The antibody Fv in this run covers a largely hydrophobic surface of polyhydroxyalkanoic acid synthase from Dyella monticola: a methionine- and leucine-bearing loop and neighbouring helices, edged by charged residues.

Target sequence, possibly a single domain: MPSIDIRRPHQLSSAEAHAVIDKVAARMREKFDVQTQWQNEALTFQRPGINGKIAINSDEIHVSAQLGMLLSPLKSMIEQEIRRKLDEHFG

Starting Fv: VH: EVKLLESGPGLVAPSESLSITCTISGFSFTDLVVSWIRQPPGKGLEWLGVIFFKEIKLFNSLFKSRLSITRDNSKSQVFLEMDSLQTDDTAMYYCAKLEEDPGMDYWGQGTSVTVSS VL: EIVMTQSPKFMSTSIGDRVNITCKATQNIEDYLTWYQQKPGQSPQALIFLASKRNTGVPARFTGSGSGTDFTLTINNVKSEDLADYFCLQMYSPEWTFGSGTKLEIK

Modelled complex:
Amino acid sequence: MPSIDIRRPHQLSSAEAHAVIDKVAARMREKFDVQTQWQNEALTFQRPGINGKIAINSDEIHVSAQLGMLLSPLKSMIEQEIRRKLDEHFG
Amino acid sequence: EVKLLESGPGLVAPSESLSITCTISGFSFTDLVVSWIRQPPGKGLEWLGVIFFKEIKLFNSLFKSRLSITRDNSKSQVFLEMDSLQTDDTAMYYCAKLEEDPGMDYWGQGTSVTVSS
Amino acid sequence: EIVMTQSPKFMSTSIGDRVNITCKATQNIEDYLTWYQQKPGQSPQALIFLASKRNTGVPARFTGSGSGTDFTLTINNVKSEDLADYFCLQMYSPEWTFGSGTKLEIK
């Protein structure tokens, strides 16, 4: 199955990292119709055909997702949008 | 049972536009993901494009400049529009509802479009 | 674009024979390949999805194999109702592409 794996180094506080991820999550909900939920230091984003999370580690943001067959053609679009939103905040 | 039916003009003059409606009926609670495919007489299948949720669309690059795919979820309808038709656009046009498995699982019966002066 | 090269283009066979139809992809598509059957005057119908999984109602004499770039549809014990065109489709990456097709004739 196609997968997304993005690692972005950061030096943000926990509060700053949560705020950035909330903005990424809002964009993901808007564009890709996913449901999002915080669980500790990770935000999950899910819909039929997409199962992923954005984890805050001490020195990086780690985005991982698995795509089903139907939505696999959208891999590049989803990956690029996540990278774009992260780049806006991690410069 | 899920059923798809294409409805189109049959005959179109060269340089004019084509509009085909795919009506989907039957029991379903999922978002409609619909692909359009055509088959010129005696030839193979050509994928045209697909519409996903949230108006996300992908198109075959050979047709992208002439194609539009839209939908009306309240009527369970998807629309294909193609501009600037030429005689080699003569084909059977199909819509297919996509499922996670096995992909294009439900096909309409097709609608024949002939481009002739 | 991922090109799907399908062979043979035409095949004439007898009832009871075993038939192999191949598709080769220009790049790795994992197992995201579907085989379709199109009987005369009908819309295509999915036979095998994810390279090897039979669709509901498809007889066991139809089998799919392969992964990556090389894929085979095998029809064992060919029957008269197998007269059709057969196509592969990759759905790994847009643009989605069909193979050129194989016309199977029954002697």

Structures and binding outcomes are all predictions, with no measurement behind them. Numbering runs sequentially along each chain rather than by an antibody scheme, and residues without a chain label are the target's.

Initially, the heavy chain covers F32, L70, L71, L74 and M77, beside D33 and R47. The light chain meets M69, S72, P73 and the target's N-terminus.

## Round 1: light-chain 94

Light-chain P94→S replaces a CDR-L3 proline that grazes P73. The modelled interface improves, and this becomes the running best. Serine also only grazes P73, and light-chain M91 loses its backbone hydrogen bond to S72, so the contacts don't explain the gain.

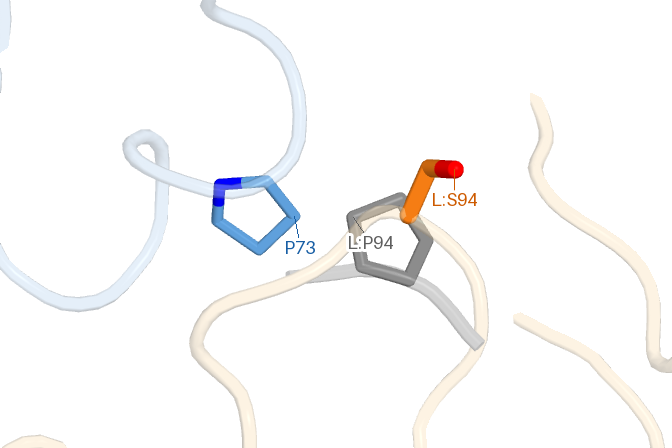
Light-chain P94→S beside P73, with the old side chain gray, the new one orange and the target blue. Each close-up shows one of several predicted models, with close polar atoms joined by dashes; the discussion ignores those that don't recur across predictions.

## Round 2: heavy-chain 58

Heavy-chain L58→P changes a CDR-H2 leucine resting on L74. By the model, binding is less likely. Proline hardly reaches L74, and the lost packing may outweigh contacts gained elsewhere.

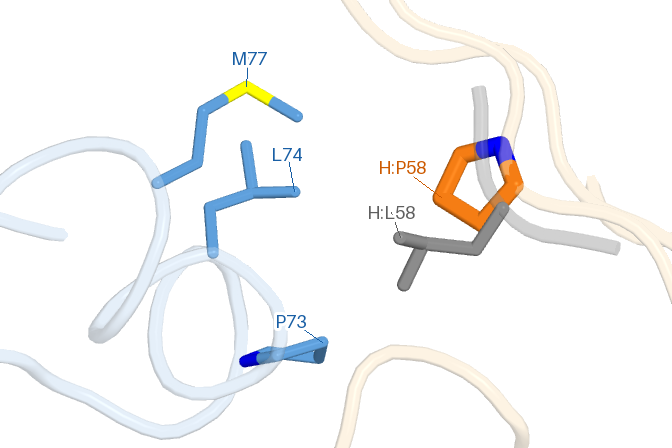
Heavy-chain L58→P with P73, L74 and M77.

## Round 3: heavy-chain 58 again

Heavy-chain L58→W puts tryptophan in place of that leucine against L74. The modelled interface deteriorates sharply. The ring reaches both L74 and M77, so lost contact is no explanation; perhaps the site suits leucine's size and shape.

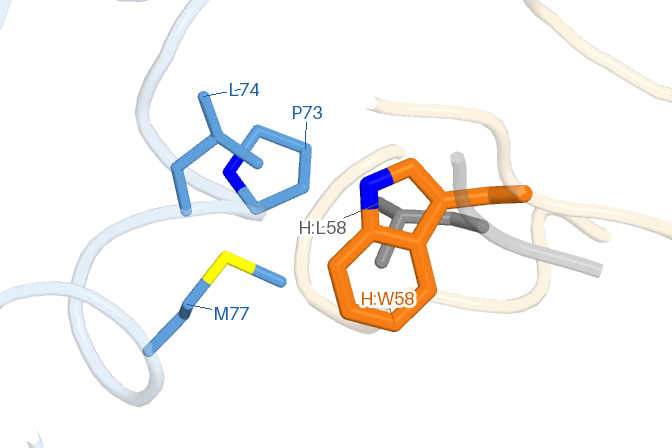
Heavy-chain L58→W with P73, L74 and M77.

## Round 4: CDR-H1, H3 and L3

Heavy-chain D31→V, L98→N and P102→F accompany light-chain Y92→I. The aspartate forms a salt bridge with R47, the leucine touches L70, the proline meets M69, and the tyrosine skims P2, S72 and P73.

The modelled interface deteriorates. Valine loses the salt bridge and phenylalanine only brushes M69 and L70, while asparagine and isoleucine keep their predecessors' contacts. Heavy-chain E100 pairs with R47 but loses its hydrogen bond to the M69 backbone. A loosened hold on the loop may be responsible, though no substitution is isolated.

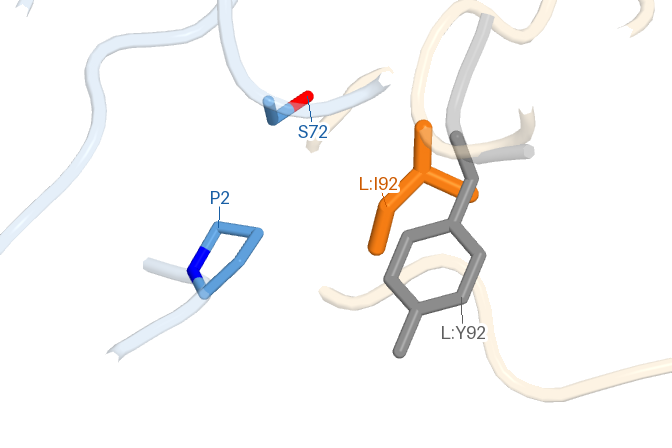
Light-chain Y92→I with P2 and S72.

## Round 5: light-chain 92

Light-chain Y92→S alone removes the ring skimming P2, S72 and P73. The modelled interface holds level, and the running best stays. Serine still brushes S72 and P73, suggesting the ring contributes little.

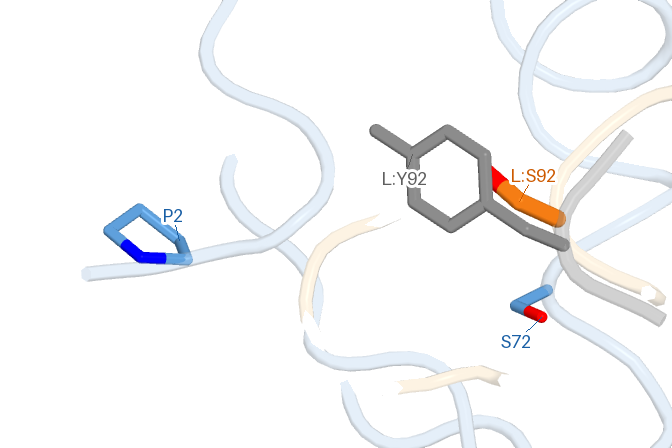
Light-chain Y92→S with P2 and S72.

## Round 6: the heavy-chain loops and CDR-L3

Heavy-chain D31→Y, K54→I and E100→D come with light-chain W96→Y. The old aspartate pairs with R47; the lysine touches D33 and hydrogen-bonds to the E30 backbone; the glutamate hydrogen-bonds to the M69 and L70 backbone; the tryptophan covers P73.

The model finds binding far less likely. The salt bridge and those hydrogen bonds vanish, and heavy-chain L98 leaves L70. Isoleucine now meets K31 and F32, and the light-chain tyrosine keeps P73. The combined loss of polar anchors is a plausible cause.

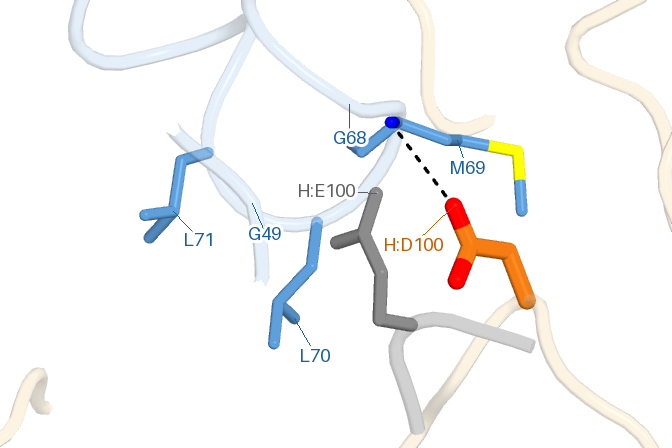
Heavy-chain E100→D with G49, G68, M69 and L70.

## Round 7: CDR-H2, H3, L1 and L3

Heavy-chain F52→G and P102→K join light-chain Y32→F and S93→G. The old phenylalanine lies against L71 and L74, the proline against M69, and the tyrosine against P2, M69 and S72; the serine grazes P73.

The modelled interface deteriorates badly. Heavy-chain G52 gives up both leucines, lysine scarcely meets M69, and light-chain F32 touches just M1 and P2. Stripping the ring from L71 and L74 probably hurts, but the other substitutions may share the blame.

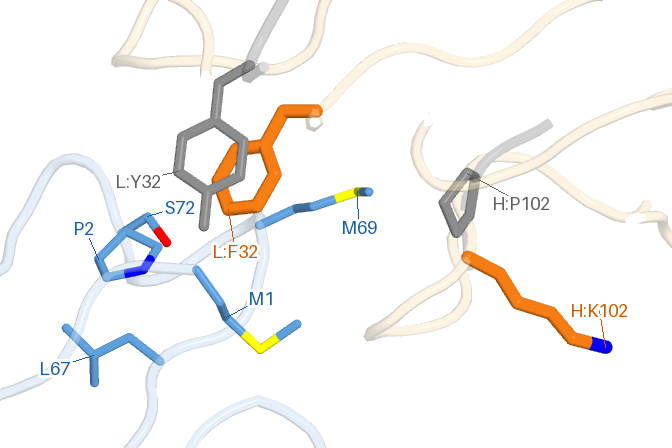
Light-chain Y32→F and heavy-chain P102→K with M1, P2, M69 and S72.

## Round 8: heavy-chain 52 and light-chain 96

Heavy-chain F52→Y and light-chain W96→M alter the ring on L71 and L74 and the ring on P73, respectively. By the model, the design is more likely to bind, and both are carried forward. Tyrosine retains the leucines, adds packing against L70 and hydrogen-bonds to its backbone. Methionine keeps P73, which heavy-chain L58 now reaches too. The fit looks closer, though either substitution could be responsible.

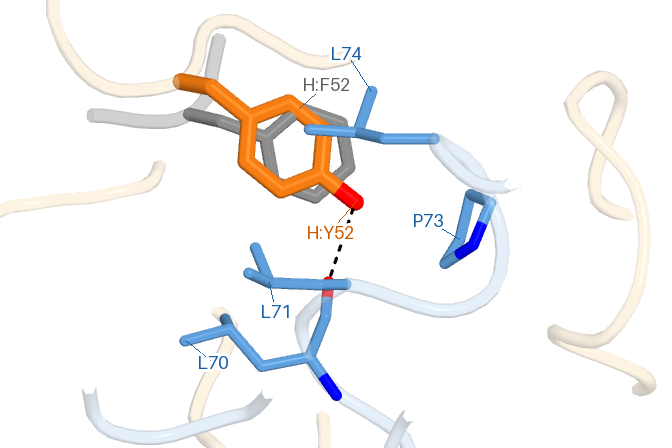
Heavy-chain F52→Y with L70, L71, P73 and L74.

## Round 9: CDR-H1, H2, L1 and L3

Heavy-chain F29→H and E55→D change residues with no stable target contact. Alongside them, light-chain Y32→I and M91→Q change residues on M69; the tyrosine also touches G68 and S72 and hydrogen-bonds to the L67 backbone.

The modelled interface improves, and all four enter the running best. Isoleucine meets P2 and M69, glutamine keeps M69, and the heavy-chain pair remain out of contact. Light-chain E30 now lies against M1 and P2 and hydrogen-bonds to the M1 backbone, so the group may help by engaging the N-terminus.

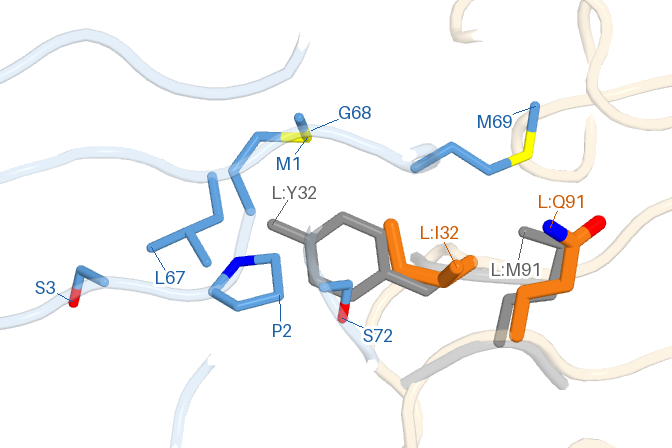
Light-chain Y32→I and M91→Q with M1, P2, L67, M69 and S72.

## Round 10: light-chain 92 again

Light-chain Y92→W enlarges a residue that now rests on P2 and hydrogen-bonds through its backbone to S72. Predicted binding is much the same, and tyrosine stays. Tryptophan merely skims P2, S72 and P73, again suggesting a tolerant position.

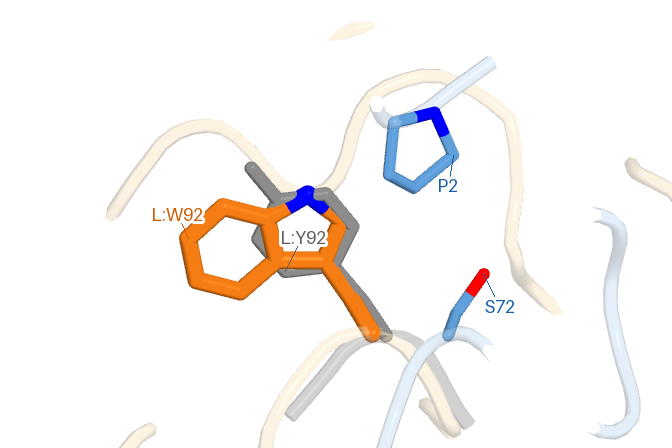
Light-chain Y92→W with P2 and S72.

## Round 11: heavy-chain 52 and light-chain 91

Heavy-chain Y52→F removes the hydroxyl bonded to the L70 backbone, while light-chain Q91→H changes a neighbour of M69. The modelled interface is about as good, and neither is kept. Phenylalanine loses L70 but holds L71 and L74; histidine keeps M69. Unless histidine compensates, the hydrogen bond seems dispensable.

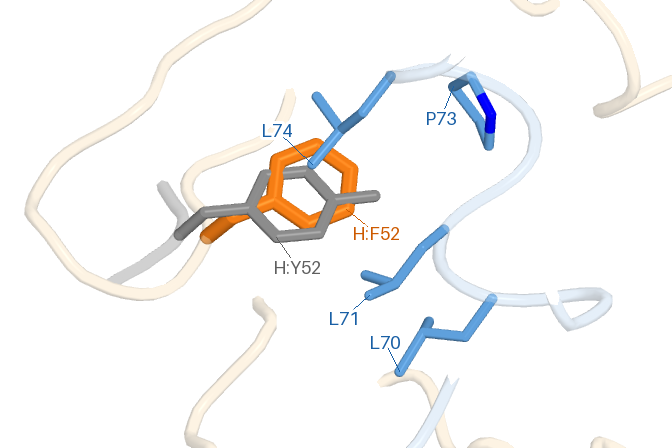
Heavy-chain Y52→F with L70, L71, P73 and L74.

## Round 12: heavy-chain 98

Heavy-chain L98→D introduces charge where leucine touches L70. The prediction hardly shifts, and leucine stays. Aspartate still meets L70, although heavy-chain Y52 loses its packing and hydrogen bond there, another hint that these are optional.

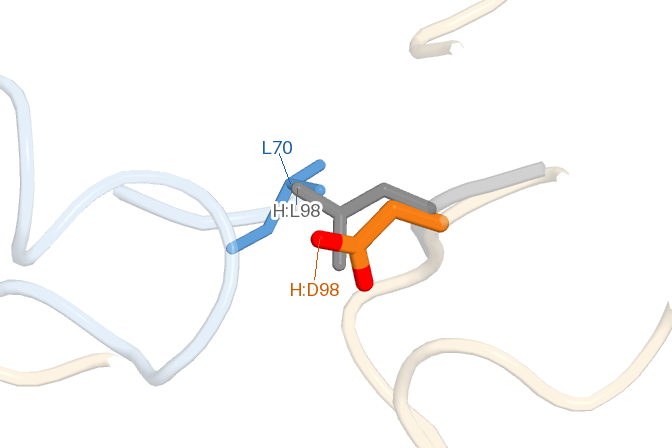
Heavy-chain L98→D with L70.

## Round 13: heavy-chain 100

Heavy-chain E100→D, now alone, shortens the side chain hydrogen-bonded to the M69 and L70 backbone. By the model, binding is about as likely, and glutamate stays. Aspartate preserves those bonds and adds P48 and G49. Either carboxylate can apparently accept bonds from the loop's amides, so round 6 probably reflects the accompanying substitutions or the earlier background.

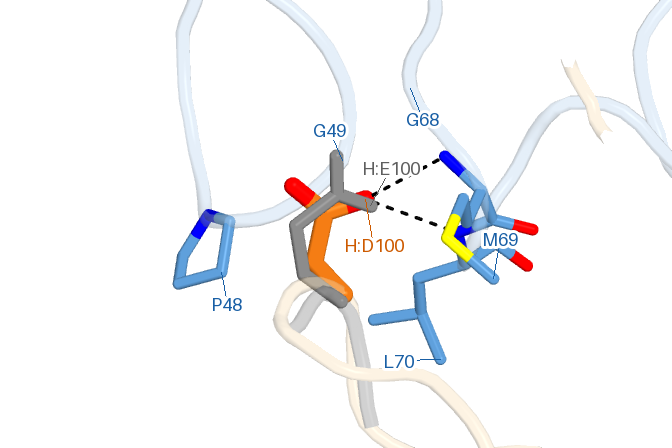
Heavy-chain E100→D with P48, G49, G68, M69 and L70.

## Round 14: heavy-chain 31 and 56

Heavy-chain D31→E and I56→P change the salt-bridge partner of R47 and an isoleucine against F32, L74 and M77. The modelled interface is comparable, and the running best stands. Glutamate loses the bridge, while proline keeps the hydrophobic contacts and adds K31. The bridge appears not to be essential.

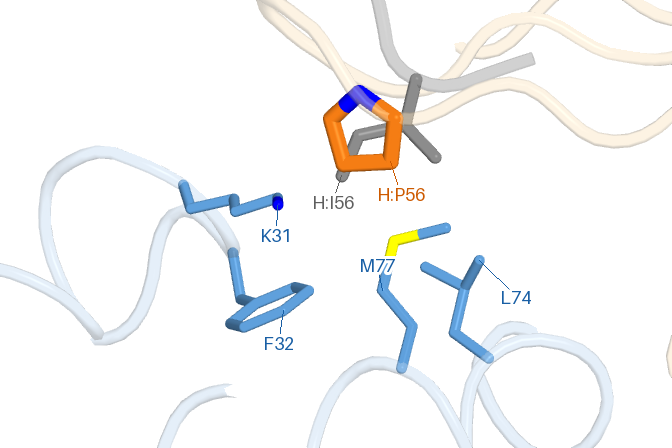
Heavy-chain I56→P with K31, F32, L74 and M77.

## Round 15: heavy-chain 52

Heavy-chain Y52→N swaps the ring on L70, L71 and L74 for a small amide. The modelled interface deteriorates steeply. Asparagine only brushes L70 and L74, without the hydrogen bond. Since phenylalanine is tolerated without that bond, lost aromatic packing is the likely cause.

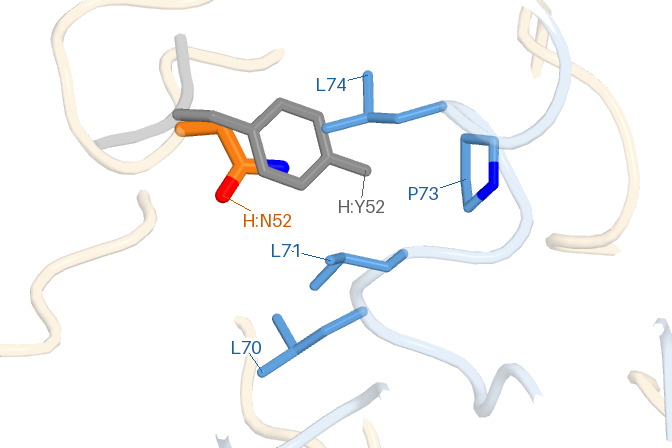
Heavy-chain Y52→N with L70, L71, P73 and L74.

## Round 16: light-chain 93

Light-chain S93→D replaces a serine at the fringe of P73. Predicted binding is essentially unchanged, and serine stays. Aspartate makes the same glancing contact, probably too peripheral for its charge to matter.

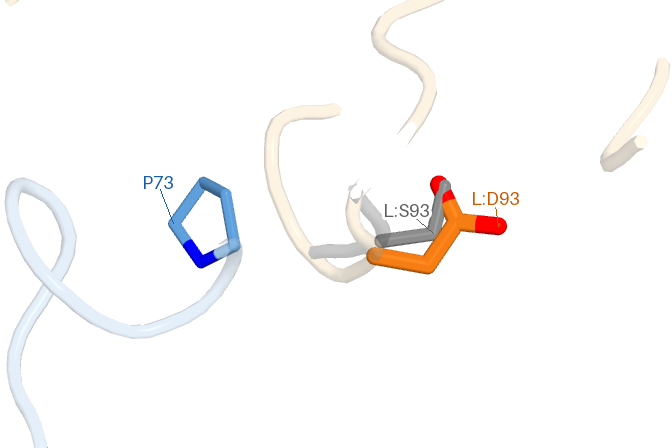
Light-chain S93→D with P73.

## Round 17: CDR-H2, L1 and L3

Heavy-chain F53→D and I56→M accompany light-chain E30→V and Q91→I. The phenylalanine sits among F32, D33, R47 and L71, and the old isoleucine against F32, L74 and M77; the glutamate holds M1 and P2, and the glutamine touches M69.

By the model, this design is much less likely to bind. Aspartate pairs with R47 but forfeits the ring's packing and sits near the like-charged D33. Valine loses the M1 hydrogen bond, while the other substitutions preserve their contacts. The aspartate and valine are the likelier culprits, though neither is tested alone.

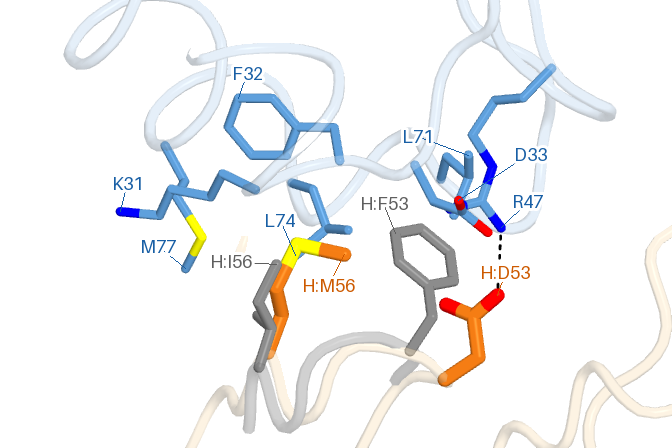
Heavy-chain I56→M and F53→D with F32, D33, R47, L71, L74 and M77.

## What the target wants

The best design overall comes from round 9: VH: EVKLLESGPGLVAPSESLSITCTISGFSHTDLVVSWIRQPPGKGLEWLGVIYFKDIKLFNSLFKSRLSITRDNSKSQVFLEMDSLQTDDTAMYYCAKLEEDPGMDYWGQGTSVTVSS VL: EIVMTQSPKFMSTSIGDRVNITCKATQNIEDILTWYQQKPGQSPQALIFLASKRNTGVPARFTGSGSGTDFTLTINNVKSEDLADYFCLQQYSSEMTFGSGTKLEIK

It carries heavy-chain F29→H, F52→Y and E55→D, and light-chain Y32→I, M91→Q, P94→S and W96→M. Its interface is confidently predicted, and by the model it is far more likely to bind than the start.

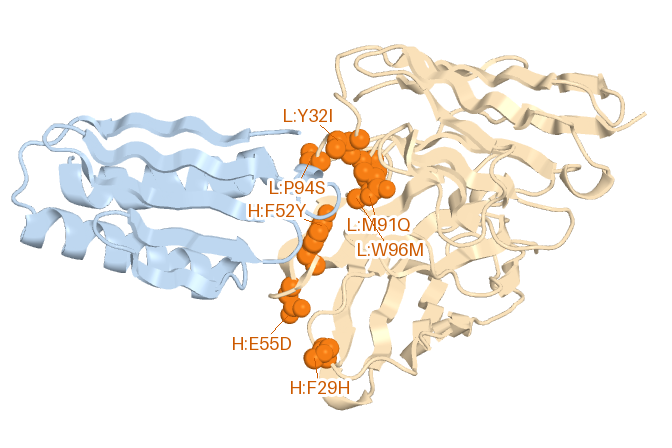
The final complex, with the target pale blue, the binder pale orange and side chains differing from the start as orange spheres.

The predictions favor hydrophobic cover over the target's leucines, most clearly an aromatic ring at heavy-chain 52 and leucine at heavy-chain 58. With less direct support, they favor phenylalanine at heavy-chain 53, a nonpolar residue at heavy-chain 56, and a carboxylate at heavy-chain 100 facing the M69 and L70 backbone. Light-chain E30 and I32 cover the N-terminus in the favored arrangement, while light-chain 92 and 93 tolerate variety.

They argue against small residues at heavy-chain 52, proline or tryptophan at heavy-chain 58, and probably an acid at heavy-chain 53, as well as combinations that break the hydrogen bonds from heavy-chain 100 to the target's loop.